# Reading a helical binder against a DUF2383 domain-containing protein, one mutation at a time

The target is a DUF2383 domain-containing protein from Acetobacteraceae, and the binder is a 94-residue minibinder.

Target sequence: MRRSVTNSENDAYEKMVAGLRHAEEAAEELAMHRSDPMFMQIATNVGQMRERIIRVGHMAAVKRVGMG

Starting binder sequence: RLSRAEARREEARLIQAFLSIVQQLADATGSPGDPRRDRLERFVERVAKRRGRTTFADVVAEFRDVVDELGDANLRKIAEAFQRLSEAFDELRS

Folding the sequences together gives this model.
Amino acid sequence: MRRSVTNSENDAYEKMVAGLRHAEEAAEELAMHRSDPMFMQIATNVGQMRERIIRVGHMAAVKRVGMG
Amino acid sequence: RLSRAEARREEARLIQAFLSIVQQLADATGSPGDPRRDRLERFVERVAKRRGRTTFADVVAEFRDVVDELGDANLRKIAEAFQRLSEAFDELRS
Repeated sequence: MRRSVTNSENDAYEKMVAGLRHAEEAAEELAMHRSDPMFMQIATNVGQMRERIIRVGHMAAVKRVGMG
Repeated sequence: RLSRAEARREEARLIQAFLSIVQQLADATGSPGDPRRDRLERFVERVAKRRGRTTFADVVAEFRDVVDELGDANLRKIAEAFQRLSEAFDELRS
């Protein structure tokens, strides 16, 4: 199956990652507007949230395929 | 599809991470006593006090309402992005 094991689940994870990327970009934009390093820390924290969701989605996909 | 227990745990994690981000936004918005900062902090406190059931979608919708009241275009972009995140999470559960 060249698409993936669970298309709707993979699509949901991809949408979550995209949403977090948009939030991250908005925080980065704020940092540039305000010249305030706290807004870059916020963008970093949103990025960490995005990375966690990527890992969760990847682990779910690996589990379904049965490969580690 | 996630199990109901897995979905509840993941939703709790999303809410916690989101509240942490909103608290940081509040800290960056102004000094203690700034009405905009106070409003954001009240939102965080109210959601945190819902030890009972709430959904990520409801929390994000309430945040969007707060941001609309503040009239901050940059915070609105953040709220809109989290709205899309909440919609995607609801798809994952269904």

Every structure and every binding result described here is computed by a model; none has been measured in a laboratory.

## I78Y/E91D

Both mutations fall on the binder's fourth helix. I78Y swaps a greasy, branched side chain for a larger aromatic one with a hydroxyl, while E91D keeps the negative charge on a shorter arm. Can the helix take both?

Predicted affinity decreases sharply, and the running best stays as it is. Before the change, I78 only grazes the target's A26 and L30, while E91 forms a salt bridge with the target's K15. Afterwards the model finds no placement it trusts, so the new contacts are unknown. Tyrosine's bulk may be hard to fit beside A26, but the round cannot separate the two mutations.

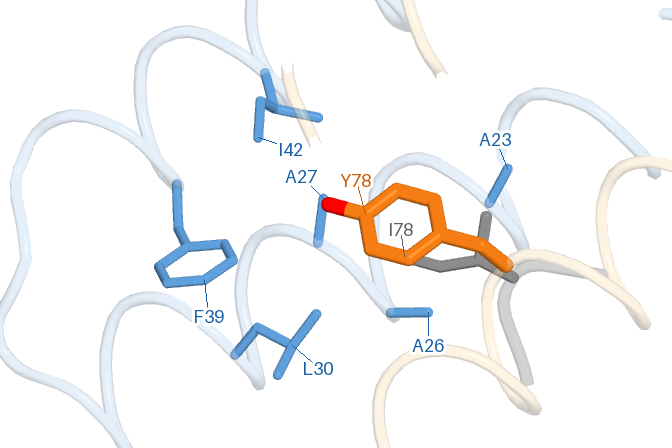
I78Y laid onto the earlier design's pose, with the old side chain gray, the new one orange and the target's A23, A26, A27, L30, F39 and I42 blue. Each close-up shows one of several predicted models, with close polar atoms joined by dashes; the text follows the consensus of the predictions, so the two can differ.

## L14T

Position 14 is on the binder's first helix. Threonine is smaller than leucine and carries a hydroxyl. What does trading grease for a little polarity do here?

Computed binding goes down, though less steeply than in the previous round, and L14 stays. In the running best, L14 rests against the target's M16, one hydrophobic side chain on another. With T14 the model gives no reliable pose. A likely reason is that the shorter, more polar threonine offers M16 less hydrophobic surface.

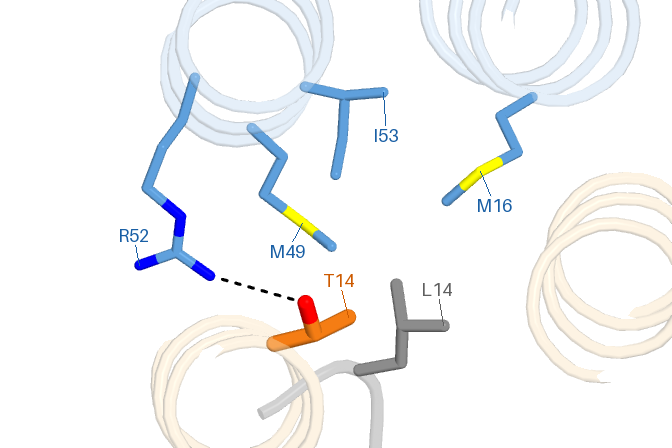
L14T, shown with the target's M16, M49, R52 and I53.

## L25T

The same exchange can be made further along the first helix, at position 25. Does leucine matter more or less here than at position 14?

It appears to matter more: L25T is predicted to impair binding badly, and the mutation is dropped. L25 sits against two hydrophobic target residues, F39 and I42. No dependable arrangement emerges for T25, so what replaces those contacts cannot be read. The loss probably reflects a greasy contact giving way to a smaller, partly polar side chain.

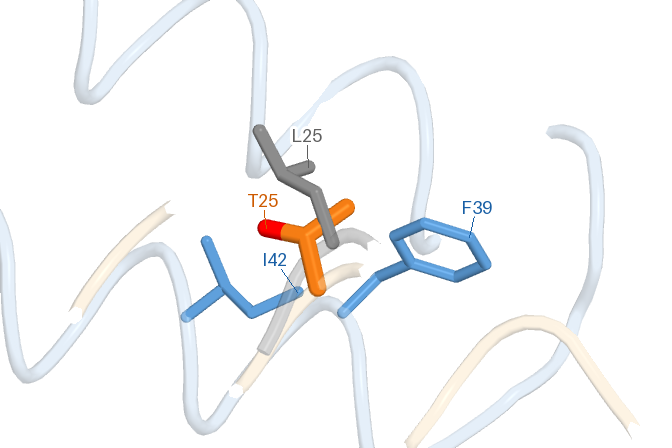
L25T laid onto the earlier design's pose, with the target's F39 and I42.

## A88L

A88 is a small residue on the fourth helix. Leucine would add hydrophobic bulk. Is there room for it, and would it help?

The model says no, by a wide margin: A88L is expected to reduce affinity strongly, so alanine remains. A88 already nestles against the target's K15 and M16, and alanine's small size may be what lets the helix come so close. The leucine version has no pose firm enough to show where the extra bulk goes.

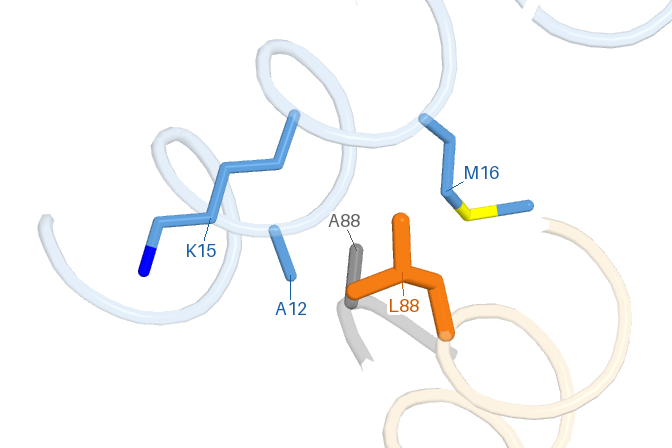
A88L, shown with the target's A12, K15 and M16.

## F89I

Next door, F89 is aromatic. Isoleucine is still hydrophobic, but smaller and branched. Is greasiness alone enough at this position?

Apparently not. Computed binding drops by a large amount, and F89 is kept. Its partner is the target's M16, and a phenylalanine ring gives a methionine a broad surface to lie against. Isoleucine probably covers less of it, although the model's uncertain placement of I89 leaves that unconfirmed.

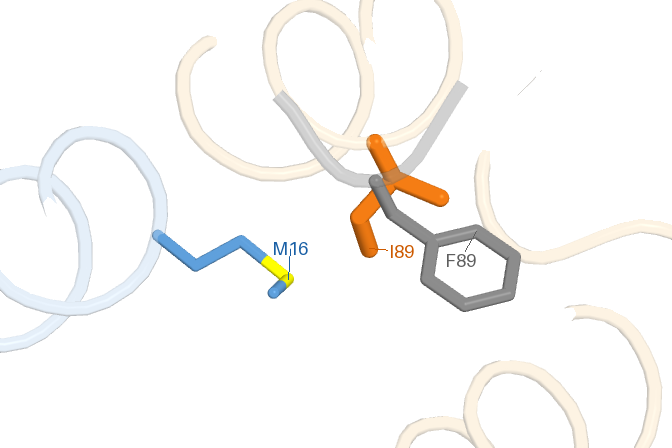
F89I, shown with the target's M16.

## A88Q/L92Y

Two positions on the fourth helix change together. A88Q puts a longer, polar side chain where alanine was, and L92Y replaces a compact hydrophobic residue with a large aromatic one bearing a hydroxyl. Could the pair find new partners?

Predicted affinity falls heavily, and neither mutation is carried forward. Originally A88 lies against the target's K15 and M16, while L92 covers E9, A12 and Y13. The mutant has no trustworthy pose. Added size at either position could be the problem, but with both changed at once the fault cannot be assigned.

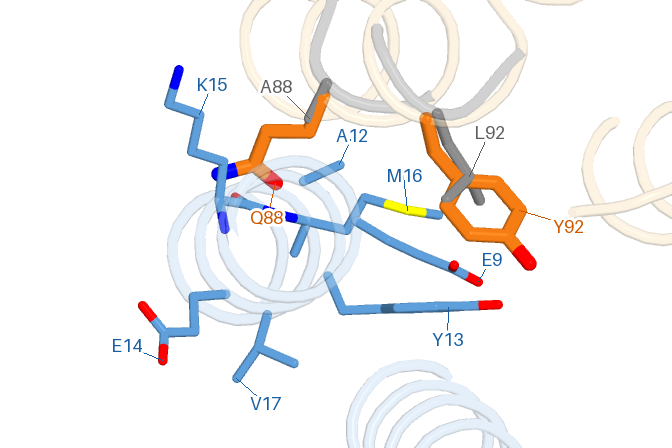
L92Y and A88Q laid onto the earlier design's pose, with the target's E9, A12, Y13, E14, K15, M16 and V17.

## E10Q

On the first helix, E10 can become glutamine, which has nearly the same size and shape but no charge. How much does the charge count?

A great deal, by this prediction: E10Q is computed to weaken binding severely, and glutamate stays. E10 forms a salt bridge with the target's R52. Glutamine can still hydrogen-bond, but it cannot supply the negative charge that arginine attracts, which plausibly accounts for the loss. The model commits to no clear pose for Q10.

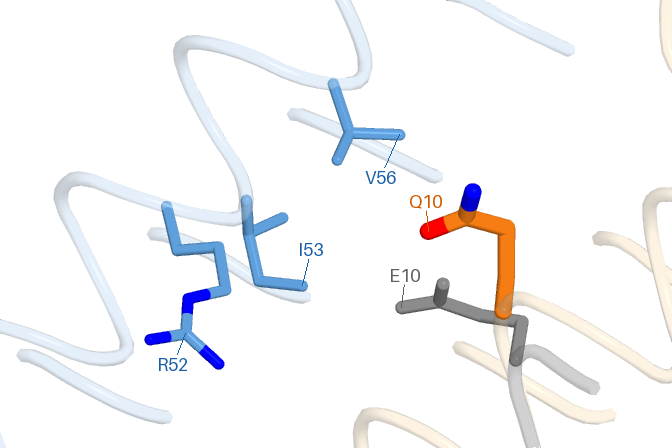
E10Q, shown with the target's R52, I53 and V56.

## I78V

Back at position 78, valine is a gentler proposal than tyrosine: still branched, still hydrophobic, just slightly smaller. Does so small a trim matter?

Surprisingly, the predicted loss is large, and I78 is retained. The residue merely brushes the target's A26 and L30, so the contacts give little reason for such a drop. With no confident placement for the valine version either, the result is best left unexplained.

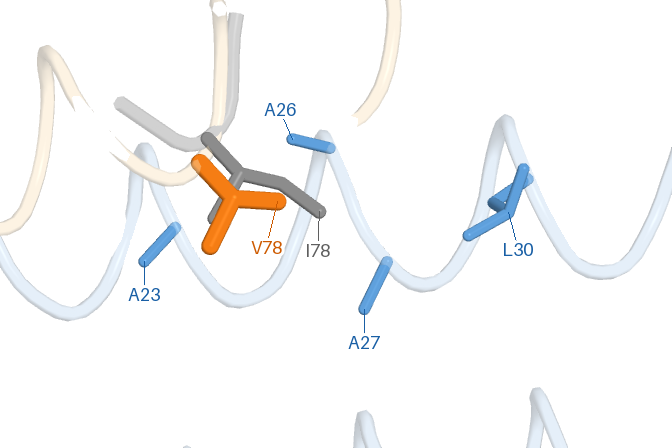
I78V, shown with the target's A23, A26, A27 and L30.

## A73P/L85F

Both mutations sit on the fourth helix. A73P places a rigid proline near the helix's start, and L85F turns a leucine into a larger, aromatic phenylalanine. What does the pair do to binding?

Predicted affinity increases, and both mutations enter the running best. L85 touches the target's M16 and L20; F85 keeps those and reaches I53 as well. Position 73 has no steady target contact before or after. Elsewhere, the binder's L2 now meets V56 and E6 forms a salt bridge with K63, while R1 loses its backbone hydrogen bond to E9 and L14 moves off M16. The larger ring may explain the added reach, but A73P's share is unknown.

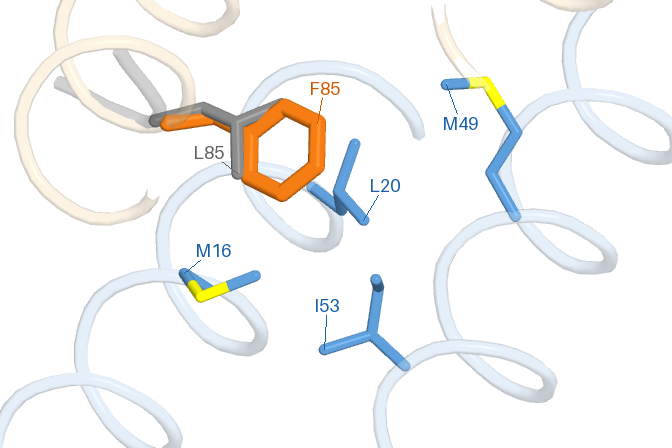
L85F, shown with the target's M16, L20, M49 and I53.

## A17L/L75H

A17L adds hydrophobic bulk on the first helix, while L75H makes a fourth-helix position more polar. Does the new background welcome them?

Binding is predicted to suffer greatly, and both are left out. A17 sits against the target's M49, and L75 only skims L30. No settled pose is available for the double mutant. Leucine's size may be awkward at position 17, but L75H could equally be responsible.

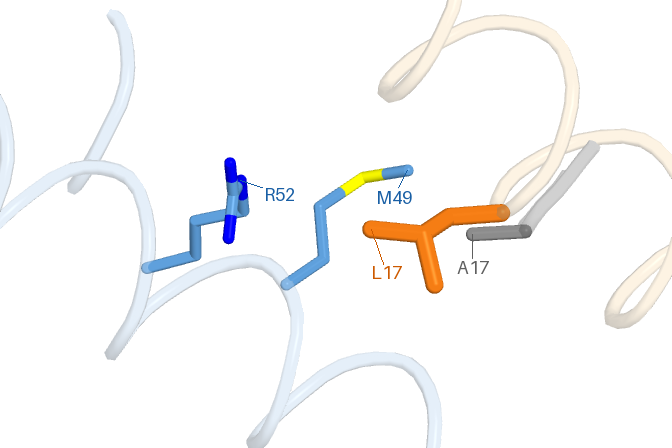
A17L, shown with the target's M49 and R52.

## D72N

D72 lies in the loop leading into the fourth helix. Asparagine matches its size but is neutral. Is this another place where charge counts?

It seems so, if less dramatically than at E10: computed binding goes down, and aspartate remains. D72 forms a salt bridge with the target's R34, while N72 makes no steady contact. Losing the negative charge is the likely cause. The binder's L2 also gives up V56, and I78 gives up A26, so the damage is not confined to the loop.

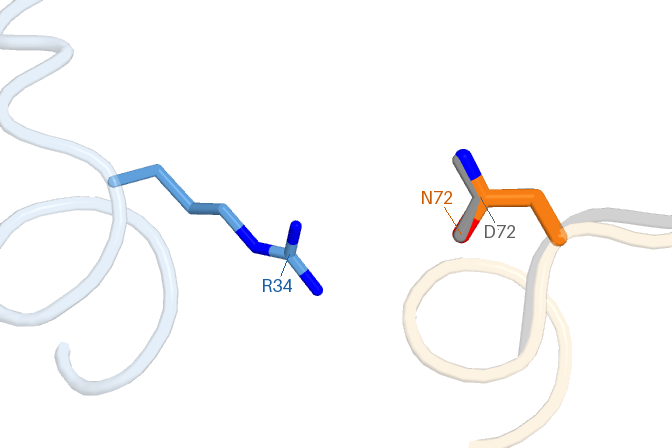
D72N, shown with the target's R34.

## F82L

F82 is a fourth-helix phenylalanine. Leucine keeps the hydrophobic character but loses the ring. Will it do?

The model expects a large reduction in affinity, so F82 stays. In the running best its ring spans the target's L20, A23 and M49. Leucine probably has too little surface to cover all three, though the lack of a reliable pose means its actual contacts are not known.

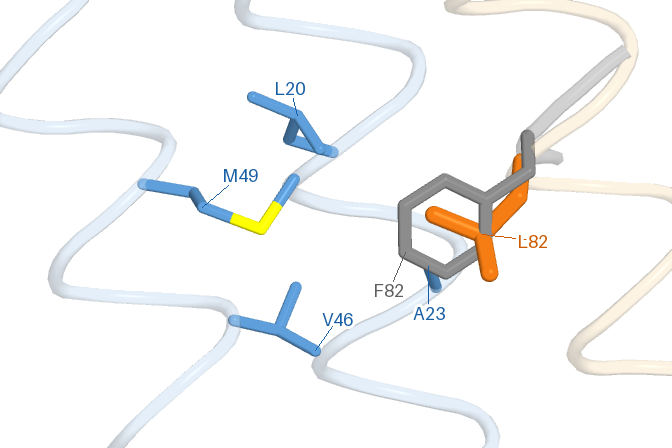
F82L, shown with the target's L20, A23, V46 and M49.

## Q24N

Q24, on the first helix, can be shortened by one carbon to asparagine with its amide kept. Is the reach important, or only the chemistry?

Reach appears to matter: Q24N is predicted to impair binding, and glutamine is kept. Q24 rests on the target's I42 and hydrogen-bonds to N45. N24 still meets I42 but loses the hydrogen bond, perhaps because its arm is too short. Two distant contacts vanish too, L2 with V56 and D72 with R34.

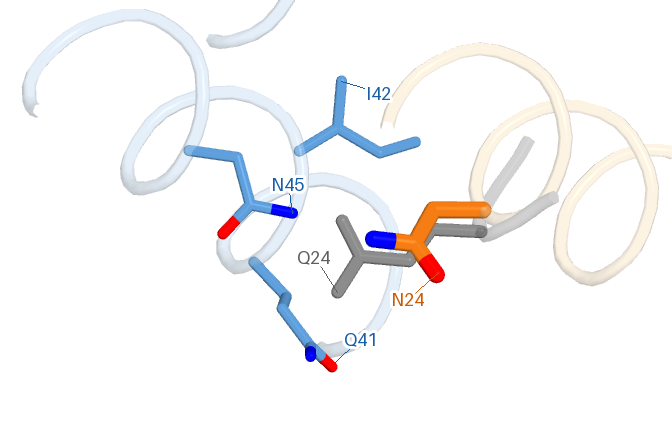
Q24N, shown with the target's Q41, I42 and N45.

## L14T beside F85

L14T returns, now in a binder that carries P73 and F85. Does the same mutation give the same answer?

This time it is predicted to improve binding, and T14 joins the running best. The starting design's L14 had M16 to rest against; in the newer background it only grazes M49 and I53. T14 still brushes M49, and L25 lets go of F39. With M16 no longer its partner, leucine probably has less to lose, but the visible contacts do not show where the gain comes from.

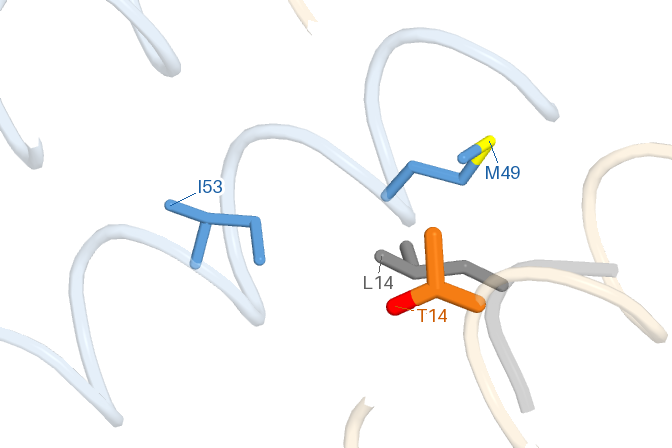
L14T in the newer background, shown with the target's M49 and I53.

## E10Q beside T14

The neighborhood of E10 has changed as well. Can glutamine now stand in for glutamate?

Still no: predicted affinity decreases by a large margin again, and E10 is kept. Here it holds its salt bridge with the target's R52 and also lies against V56. Q10 has no pose the model trusts. The repeat fits the earlier inference that a negative charge opposite R52 is hard to replace.

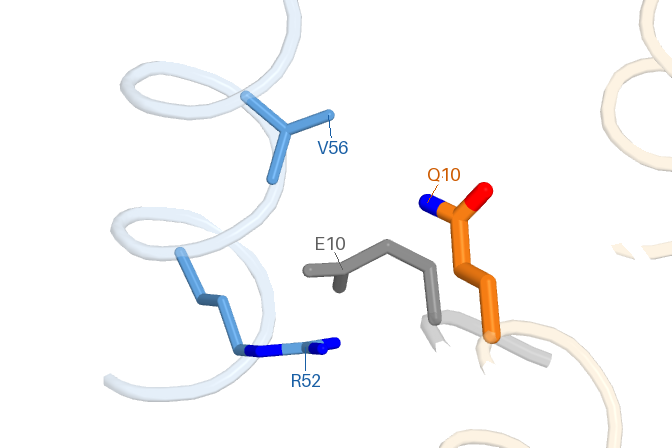
E10Q in the updated background, shown with the target's R52 and V56.

## F89L

Isoleucine has been tried at position 89; leucine is hydrophobic too, and branches further from the backbone. Does that shape serve better?

It does not. Computed binding falls far below the running best, and phenylalanine stays. L89 does still sit against the target's M16, so the contact survives in name. An aromatic ring may simply fill this spot better than either aliphatic side chain. The binder's I21 also loses its contact with M49.

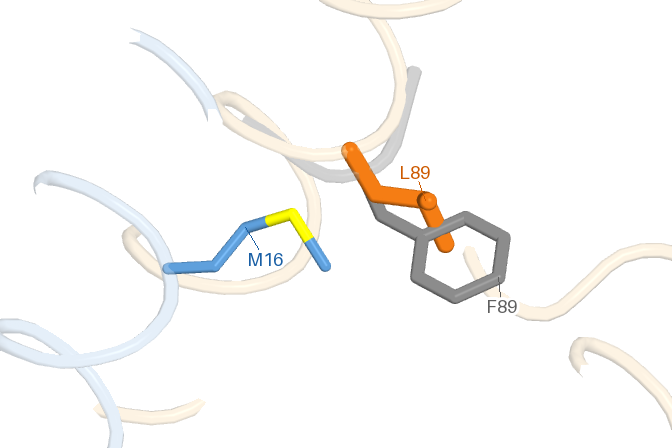
F89L, shown with the target's M16.

## L2Q/L25I

L2Q makes a hydrophobic residue near the binder's start polar, and L25I merely moves a branch in the side chain. Can the interface absorb both?

The pair is expected to reduce affinity strongly, and neither is adopted. L2 rests on the target's V56, a contact Q2 does not keep, as might be expected when a polar side chain faces a greasy one. I25 still touches I42, just as L25 did. The round cannot say how much each mutation costs.

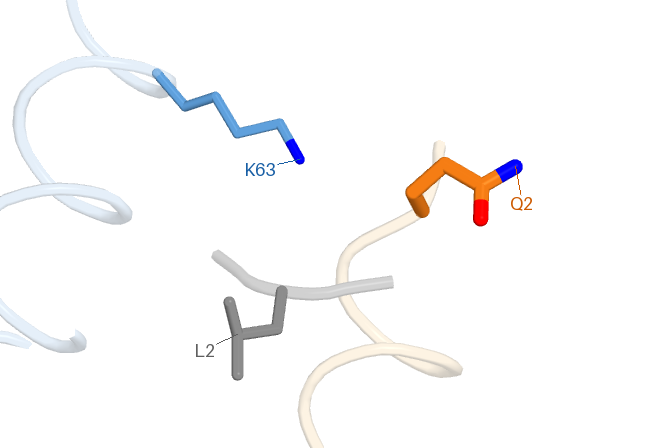
L2Q, with the old binder laid onto the new pose and the target's K63 shown.

## A17Q

Position 17 on the first helix is open to another proposal: glutamine, which is longer than alanine and polar. Does it find anything to do?

It does, according to the model: predicted affinity goes up, and Q17 is carried forward. A17 touches the target's M49. Q17 keeps that contact and adds a hydrogen bond to R52, while the binder's T14 gains one to R52 too. I21 gives up M49 in exchange. A side chain long enough to reach R52 and polar enough to bond with it is a reasonable explanation for the gain.

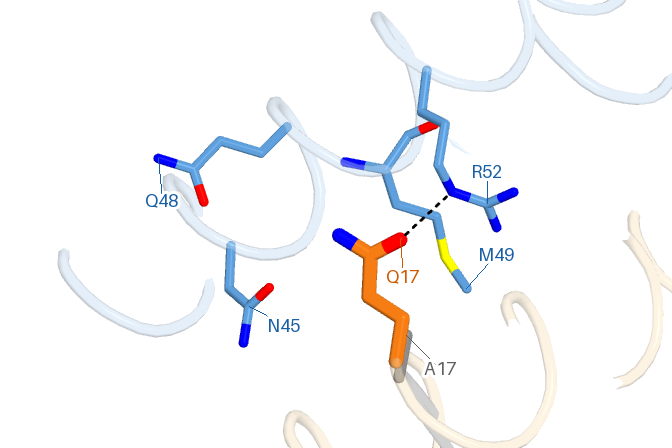
A17Q, shown with the target's N45, Q48, M49 and R52.

## L25T beside Q17

L25T can be asked again in the present background, where L25 no longer has F39 as a partner. Is threonine easier to accept now?

No; computed binding drops severely once more, and leucine stays. L25 sits firmly against the target's I42, whereas T25 barely reaches it. That fits the earlier inference that this position relies on leucine's hydrophobic bulk.

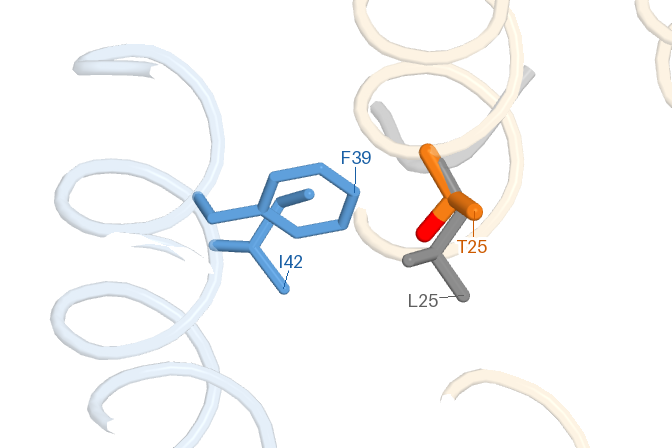
L25T in the present background, shown with the target's F39 and I42.

## The design that results

The overall best is the starting binder with A73P/L85F, L14T and A17Q. Its predicted affinity is far above that of the starting design, and the model is confident in its interface.

Final binder sequence: RLSRAEARREEARTIQQFLSIVQQLADATGSPGDPRRDRLERFVERVAKRRGRTTFADVVAEFRDVVDELGDPNLRKIAEAFQRFSEAFDELRS

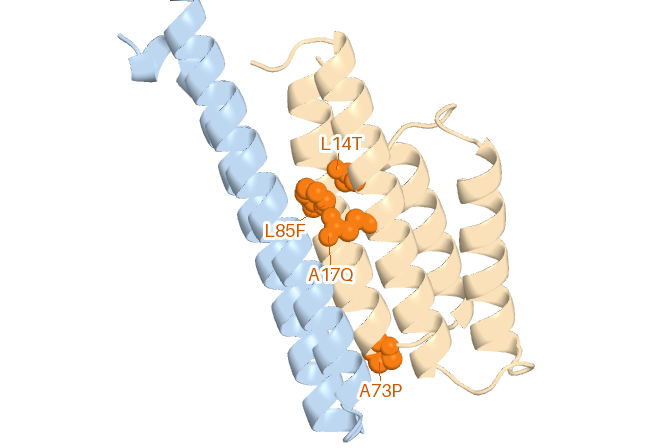
The whole final complex, with the target pale blue, the binder pale orange and the side chains that differ from the start as orange spheres.

## What this target wants from a binder

The predictions favor two binder helices, the first and the fourth, laid against the target with a hydrophobic core and charged or polar contacts around it.

In that core, the fourth helix does best with aromatic rings. F82 and F89 both lose heavily when replaced by aliphatic residues, and F85 arrives with a gain, though A73P comes with it. On the first helix, L25 should stay leucine: threonine fails twice, while isoleucine was tried only alongside L2Q. I78 tolerates neither change tried, but the contacts do not say why.

Around the core, charge should answer charge. A negative residue at position 10 facing the target's R52 looks essential, and one at position 72 facing R34 is helpful. At position 24, glutamine's length is favored over asparagine's. At position 17, glutamine gains a bond to R52, whereas leucine fails in company with L75H.

Size needs care at position 88, where alanine is favored: leucine fails alone, and glutamine fails together with L92Y. Position 14 teaches a different caution, since threonine is predicted to hurt in the starting design and to help once P73 and F85 are present. A mutation rejected in one background can deserve a second look in another.

What to avoid, then, is neutralizing the acids that face arginines, trimming the aromatic rings, and adding bulk where the helix sits close.